# Minibinder design against a PaaI family thioesterase

The binder covered a surface of the target, a PaaI family thioesterase from Acidimicrobiia, made mostly of β-strands and their adjoining loops. On this surface, exposed phenylalanine, methionine and valine side chains lay among arginines and other polar residues.

Target sequence: MTRADEFALLDDETRARWMKFARPGTTLFPQLVGLVIEDVRVDYCRMRLPFRPELLQAGGIVHGGAIATILDSVMVPAVGAPLAREARFSTVDMQLQYLGAVRDEDIVAEGWVTRRGRTVSFCRSEATAEPSGKAVGAAMLTYHVAS

Starting sequence of the 85-residue minibinder: HRRHRRITIEEDENDDGNKAVEVTVTDEDDGSSTTVVLLNDDNILRMAIVYRDPNGEDTVLKAANAYAPGITLAEMRARALRLAS

Here is the predicted structure of the unmutated complex.
Amino acid sequence: MTRADEFALLDDETRARWMKFARPGTTLFPQLVGLVIEDVRVDYCRMRLPFRPELLQAGGIVHGGAIATILDSVMVPAVGAPLAREARFSTVDMQLQYLGAVRDEDIVAEGWVTRRGRTVSFCRSEATAEPSGKAVGAAMLTYHVAS
Amino acid sequence: HRRHRRITIEEDENDDGNKAVEVTVTDEDDGSSTTVVLLNDDNILRMAIVYRDPNGEDTVLKAANAYAPGITLAEMRARALRLAS
Repeated sequence: MTRADEFALLDDETRARWMKFARPGTTLFPQLVGLVIEDVRVDYCRMRLPFRPELLQAGGIVHGGAIATILDSVMVPAVGAPLAREARFSTVDMQLQYLGAVRDEDIVAEGWVTRRGRTVSFCRSEATAEPSGKAVGAAMLTYHVAS
Repeated sequence: HRRHRRITIEEDENDDGNKAVEVTVTDEDDGSSTTVVLLNDDNILRMAIVYRDPNGEDTVLKAANAYAPGITLAEMRARALRLAS
């Protein structure tokens, strides 16, 4: 039983649209960082940040900014996939805990909606190192959804 | 001159015991509103305050999280009413 099993599947067309980042030929911030989408469901997403040396800060561990990026970005498909195509949404608050350093492992994050309201969604995300399973970070996020 | 306001309160509790309160105070003269949304998320009270202007555009005025073990729906409602007022 995985966390993903707790969330309903999207229809195939919606899932296919949300399993990839922006249009081909465009490099936006998640692609620049190197994020990979692995699964999207109703109110849920899993992403991976494959290790590469460019992610390291001077002390030889993965930069906290990269960890913050995946903890935030994993929520975008989780919040967005159930919404109408024209909906706009954005992070308005993020509280992070940095739980463990990463030297040479992939980082896997899961994000899920704790409560979807009419104008605001409350969310959580967690990141672990793979293959060790070490806790890397956790966040509580609030998203505004424009009508 | 007096301003007329309408107060709308929505509350629920899900099967996991998570409690939610949403209080909206609407100015009936121009249609603007302030909405306070509270969620008891485990022992954390999560909050957002959203202002909607007369044109329907939202501004998030505040978002915060606070440790609040054992908070009740009634306490959440009272807090949301104060914040929305």

All structures and outcomes described here were predicted by computation, and none was checked by experiment.

The starting binder met the target with five strands. E10, D12 and E22, on the first two, formed salt bridges with target R115 and R118. The third and fourth covered target V120, F122 and M140, while the fifth reached V92, D93, Q95 and H144. Below, residues numbered above 85 belong to the target and the rest to the binder. Each trial was compared with the parent sequence, meaning the best design up to that point.

## Trial 1: A20K and R52M

A20, on strand 2, rested against target R115, while R52, on strand 4, only grazed T119 and S147. Under A20K and R52M, predicted affinity for the target went down, and both were discarded.

K20 put a positive charge beside R115, M52 made no lasting contact, and D58 lost its hold on target H144. Repulsion or crowding at position 20 was a plausible cause, though the mutations were not tested separately.

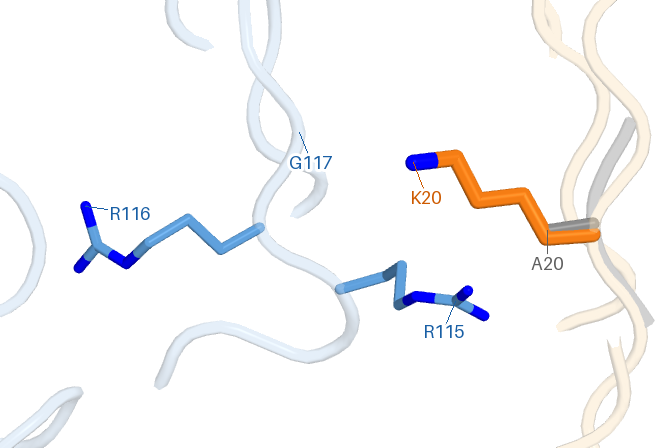
A20K near target R115, R116 and G117, with the old side chain in gray, the new one in orange and target residues in blue. Only one of the repeated predictions is pictured each time, with dashes for its possible hydrogen bonds; the text counts only contacts that most of the models share.

## Trial 2: L39F

L39, on strand 3, lay against target R115 and F122. With L39F adopted, the target was expected to be held more tightly, and the mutation entered the parent sequence.

F39 kept both contacts and also reached target T114. In addition, D41 gained a hydrogen bond to T114 and E22 a salt bridge with R115. The broad aromatic ring probably covered this patch more fully than leucine had.

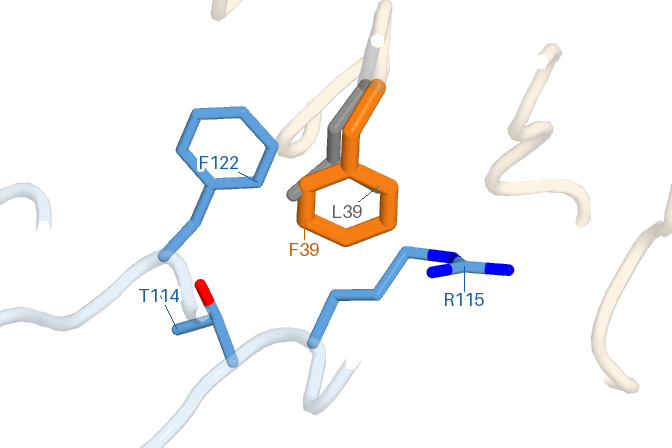
L39F with target T114, R115 and F122.

## Trial 3: D12E, T35F and I44V

D12, on strand 1, paired with target R115, and I44, on strand 4, touched M140. T35, on strand 3, had no stable partner. Applied to this binder, D12E, T35F and I44V were predicted to benefit binding, and all three were carried forward.

E12 and V44 preserved the old interactions, while F35 made a new one with target T119. The added packing may explain the gain, but no mutation could be credited alone.

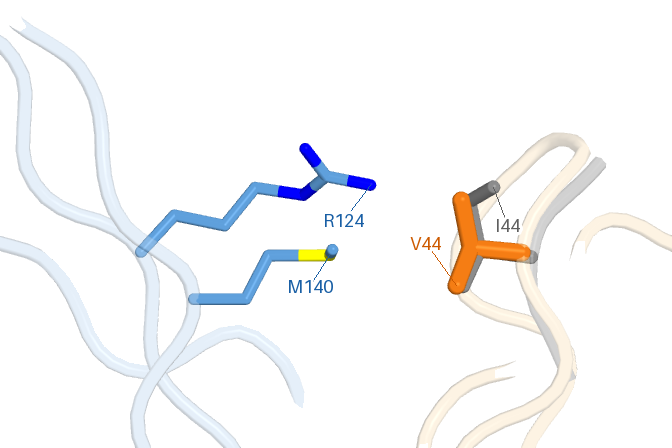
I44V with target R124 and M140.

## Trial 4: R46Q

R46, on strand 4, lay across target F122 and M140 and hydrogen-bonded to the backbone of C123 and L141, despite the nearby positive charge of R124. Under R46Q, computed affinity fell, so arginine stayed.

Q46 kept the packing and the bond to L141 but lost the bond to C123. D41 also lost contacts with target T114 and R124. Arginine's reach and multiple hydrogen-bond donors apparently outweighed any repulsion.

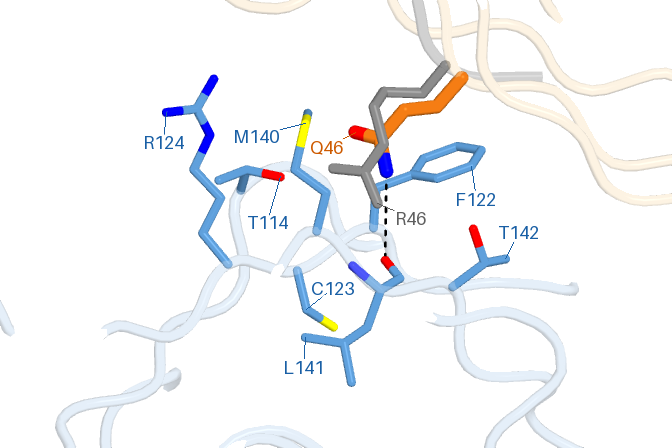
R46Q among target F122, C123, R124, M140 and L141.

## Trial 5: N55D

N55 sat in a binder loop without any persistent contact with the target. With N55D in place, the modelled binder held the target about as tightly, and the parent sequence was retained.

D55 found no partner either, so its charge was probably too remote to matter.

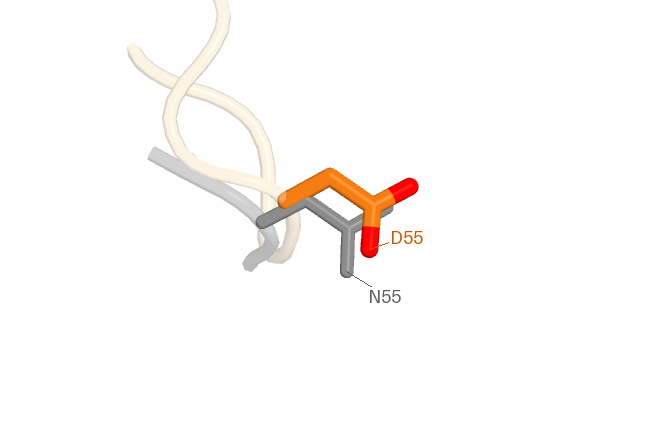
N55D, with no target residue near enough to draw.

## Trial 6: R46Y and N65H

R46 bonded to the target backbone, while N65, on strand 5, hydrogen-bonded to Q95 and touched M140. Together, R46Y and N65H were predicted to be strongly detrimental to binding, and neither was kept.

Y46 still covered target F122 and M140 but made neither backbone bond, and D41 again lost contacts. H65 turned from Q95 and M140 to D93. Packing seemed a poor substitute for the original hydrogen bonds, although either mutation could have contributed.

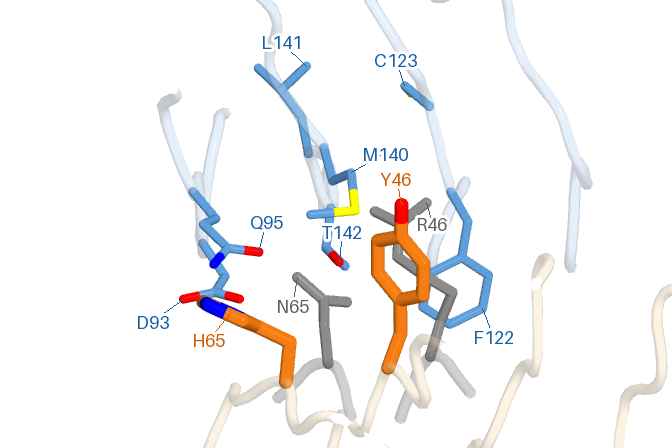
R46Y and N65H with target D93, Q95, F122, C123, M140 and L141.

## Trial 7: N65M

The amide of N65 hydrogen-bonded to target Q95, next to M140. Under N65M, modelled affinity declined, and asparagine was retained.

M65 touched both residues but could not reproduce the hydrogen bond. That loss was the likely cost, and a new contact between V50 and target T119 did not offset it.

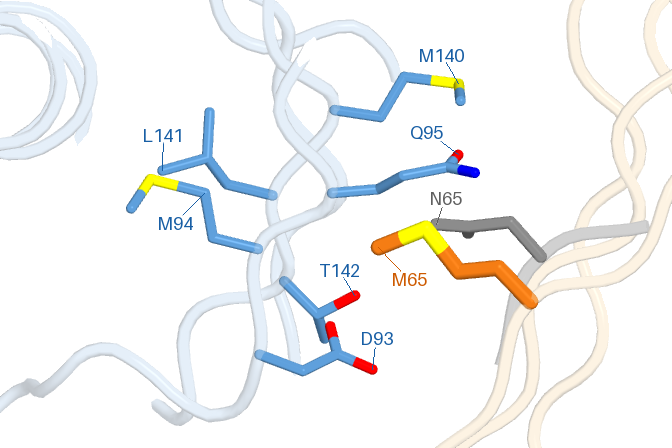
N65M with target D93, Q95 and M140.

## Trial 8: A20W and V60I

A20 touched target R115, and V60, on strand 5, sat against V92 and H144. With A20W and V60I adopted, the target was expected to be held more weakly, so the pair was dropped.

Both larger side chains kept their partners, while D41 lost a backbone hydrogen bond with target R124. Extra bulk at either site may have shifted the binder.

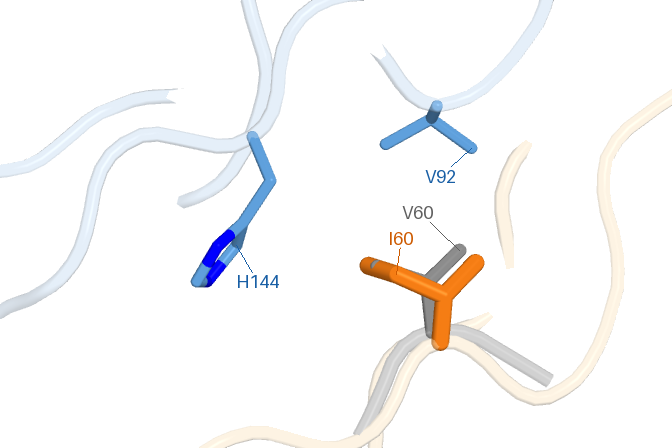
V60I with target V92 and H144.

## Trial 9: R46V and A64K

R46 spanned target F122 and M140 to reach the backbone, whereas A64, on strand 5, only brushed D93. Applied to this binder, R46V and A64K were predicted to harm binding greatly and were not retained.

V46 touched only F122, and K64 formed no salt bridge with D93. The contacts of D41 with target T114 and of N65 with M140 also disappeared. Valine was probably too short and nonpolar to replace arginine, though A64K was not isolated.

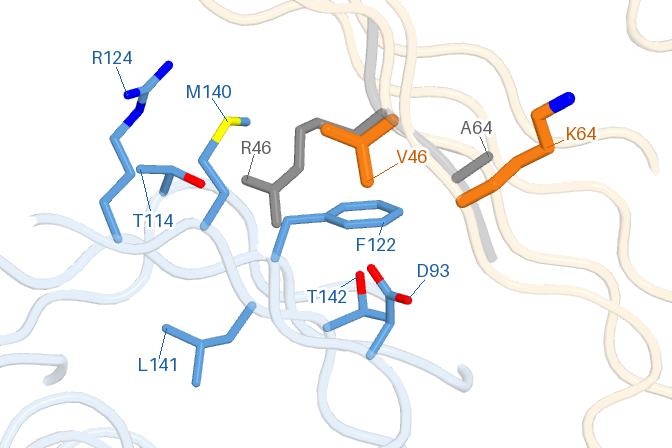
R46V and A64K with target D93, F122, M140 and L141.

## Trial 10: F39W, R46I and V50N

F39 covered target T114, R115 and F122, R46 bonded to C123 and L141, and V50, on strand 4, skimmed T119 and V120. Under F39W, R46I and V50N, predicted affinity dropped sharply, and the parent sequence stood.

The variant could not be placed reliably on the target, so no contacts could explain the result. Isoleucine's inability to form side-chain hydrogen bonds was one possible factor.

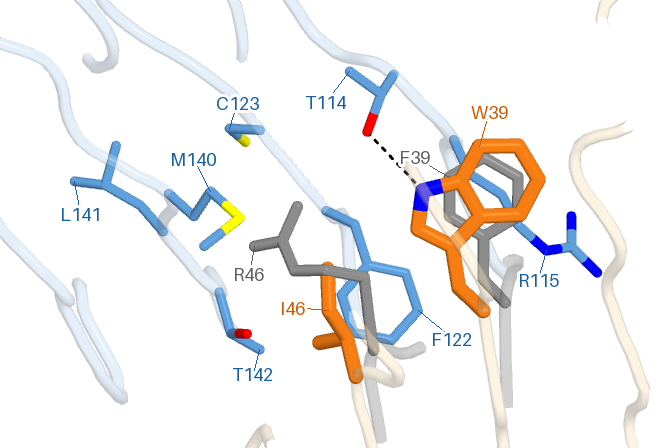
R46I and F39W with target T114, R115, F122 and M140.

## Trial 11: V37A

V37, on strand 3, nestled against target V120 and F122. With V37A, the target was predicted to be held far more weakly, and valine stayed.

The binding arrangement became uncertain, leaving no new contacts to interpret. Since only two methyl groups had been removed, the position probably needed enough volume to fill the space over F122.

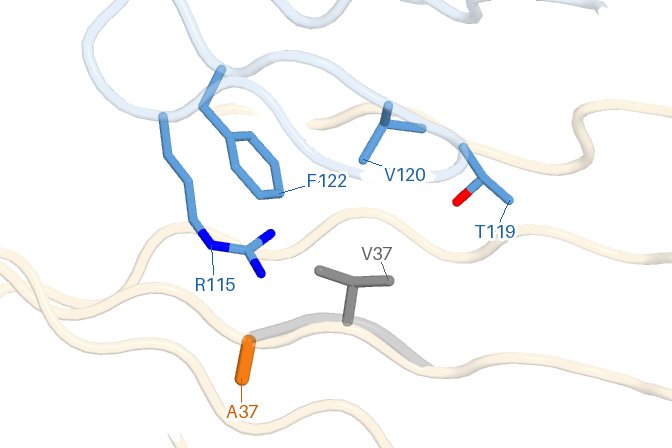
V37A laid onto the earlier design's pose, with target R115, T119, V120 and F122.

## Trial 12: F35N, F39Q and D41S

Along strand 3, F35 touched target T119, F39 covered T114, R115 and F122, and D41 bonded to T114 and formed a salt bridge with R124. Applied together, F35N, F39Q and D41S were predicted to be highly detrimental to binding and were rejected.

N35 and Q39 kept their neighbours and added hydrogen bonds. S41 disengaged, and D42 paired with R124 instead. The new polar contacts apparently could not compensate for losing two aromatic rings and the D41 network.

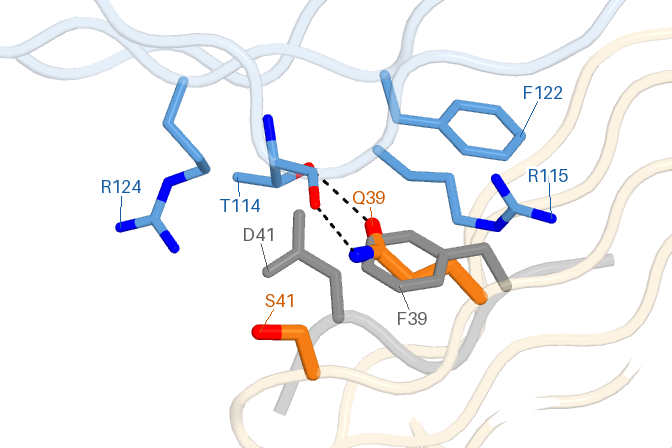
F39Q and D41S with target T114, R115, F122 and R124.

## Trial 13: E10T and V37M

E10, on strand 1, formed a salt bridge with target R118, and V37 lay against V120 and F122. Under E10T and V37M, computed affinity fell steeply, and neither was kept.

No dependable model of the complex emerged. The lost negative charge, a poor fit of the longer methionine, or both could have been responsible.

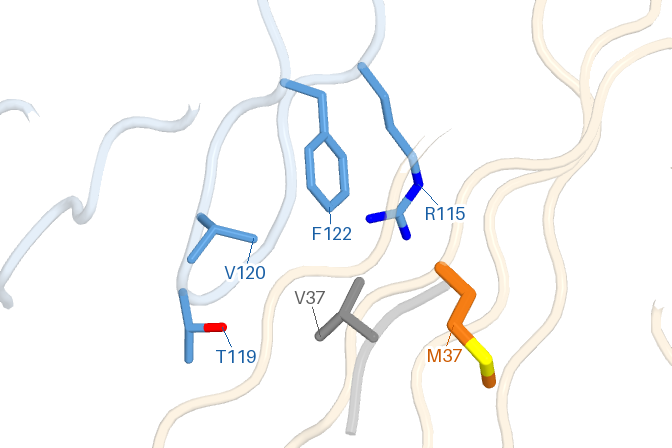
V37M laid onto the earlier design's pose, with target R115, T119, V120 and F122.

## Trial 14: T24V and E57K

T24, on strand 2, made marginal contact with target R118, and E57, on strand 5, had no regular partner. With T24V and E57K adopted, the target was expected to be held more tightly, and both joined the parent sequence.

V24 remained marginal and K57 stayed free, although V50 settled against target T119. The contacts at the mutated positions did not explain the gain.

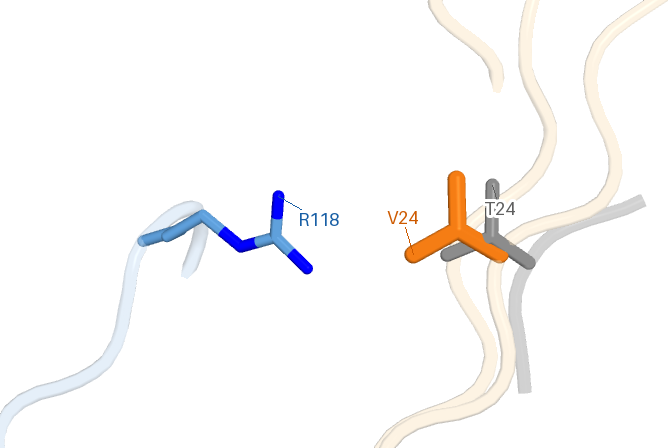
T24V beside target R118.

## Trial 15: R3P, A20S and R46Q

R3 lay in a loop that did not engage the target, A20 touched R115, and R46 bonded to C123 and L141. Applied to this binder, R3P, A20S and R46Q were predicted to impair binding severely and were set aside.

P3 stayed free and S20 still touched R115, but Q46 lost target C123 and M140. E12 also lost its salt bridge, and D41 left T114. Given trial 4, R46Q was the likeliest cause.

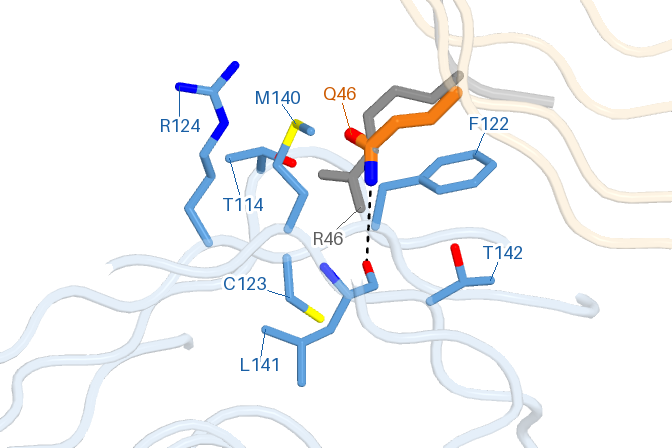
R46Q with target T114, F122, C123, M140 and L141.

## Trial 16: A20S and V37D

A20 rested on target R115 and V37 on F122. Under A20S and V37D, predicted affinity held roughly steady, and the parent sequence was unchanged.

S20 added a hydrogen bond to R115, and D37 touched V120 and F122. E22 gained contacts with target R118, while D41 lost some with T114 and R124. Aspartate is close to valine in size, so fit may have mattered more than hydrophobicity here, although S20 could have masked a cost.

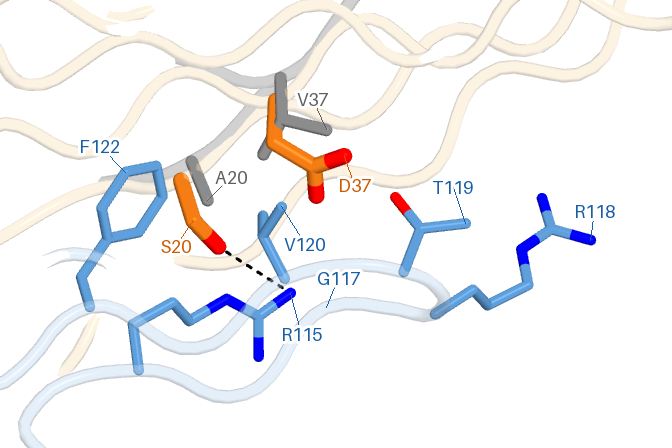
V37D and A20S with target R115, R118, V120 and F122.

## Trial 17: V44I and R46Q

V44 and R46 both touched target M140, and R46 also reached F122, C123 and L141. With V44I and R46Q in place, the modelled hold on the target was much weaker, and both were discarded.

I44 kept its contact, but Q46 lost C123 and M140, and N65 also left M140. Restoring the starting isoleucine evidently did not make up for the missing arginine.

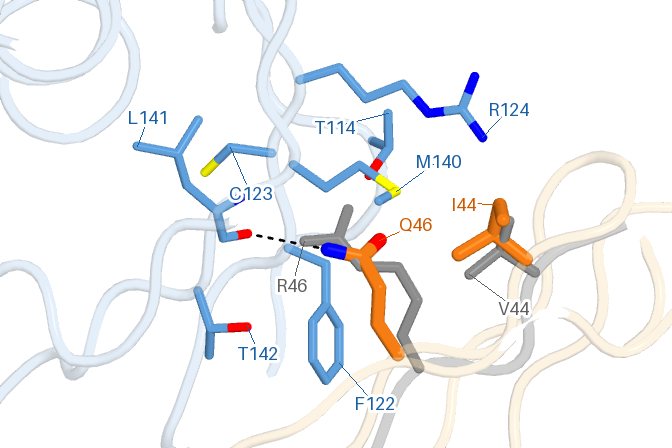
R46Q and V44I with target F122, C123, R124, M140 and L141.

## Trial 18: R46Q

R46, which still bonded to the backbone of target C123 and L141, was mutated alone in the parent sequence carrying V24 and K57. Applied to this binder, R46Q was predicted to be strongly detrimental to binding, so arginine remained.

Q46 retained only F122 and L141, and D41 again parted from target T114. This suggested that R46Q was sufficient to account for the large losses in trials 15 and 17.

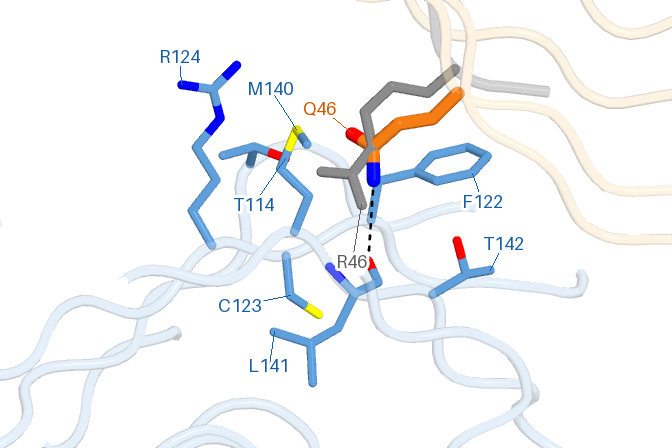
R46Q near target T114, F122, C123, M140 and L141.

## Trial 19: R3P

R3, in the loop near the binder's N-terminus, had no sustained contact with the target. Under R3P, computed affinity stayed about level, and the mutation was not taken up.

P3 likewise stayed clear of the interface, which probably explained why losing the charge and stiffening the backbone mattered little.

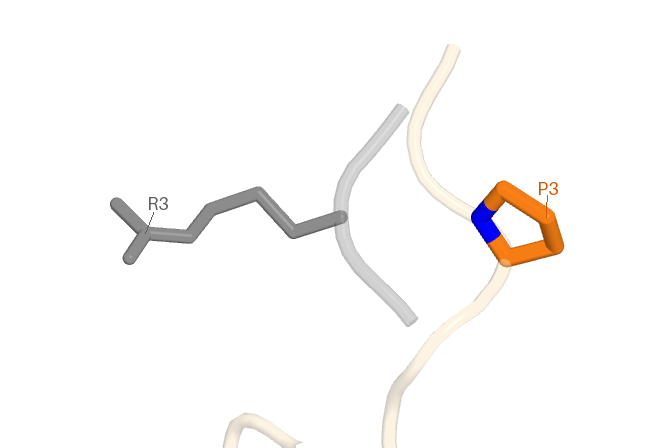
R3P, with the old binder laid onto the new pose and no target residue near enough to draw.

## The best design

The best design came from trial 14 and carried D12E, T24V, T35F, L39F, I44V and E57K. It was predicted to bind far better than the starting design, and its interface was modelled with confidence.

Final sequence: HRRHRRITIEEEENDDGNKAVEVVVTDEDDGSSTFVVLFNDDNVLRMAIVYRDPNGKDTVLKAANAYAPGITLAEMRARALRLAS

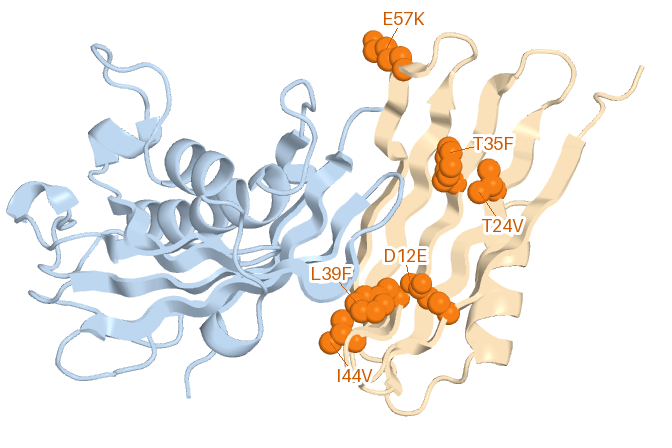
The whole final complex, with the target in pale blue, the binder in pale orange and side chains that differ from the start as orange spheres.

## What the target wants from a binder

The predictions most consistently favored arginine at binder position 46, lying over target F122 and M140 and bonding to the backbone of C123 and L141. They also favored phenylalanine at 39, a valine-sized side chain at 37 and asparagine at 65 to bond with target Q95.

With support only from combined mutations, they favored phenylalanine at 35, a small residue at 20 and aspartate at 41, facing target T114 and R124. In the best design, glutamates at 10, 12 and 22 complemented target R115 and R118, while loop positions 3 and 55 had tolerated the changes tried.

The predictions argued against replacing R46 merely because it sat near another arginine, shrinking position 37, or giving up the hydrogen bond at 65. More tentatively, they disfavored bulk or positive charge at 20, a long side chain at 37, and polar replacements for the aromatic residues of strand 3.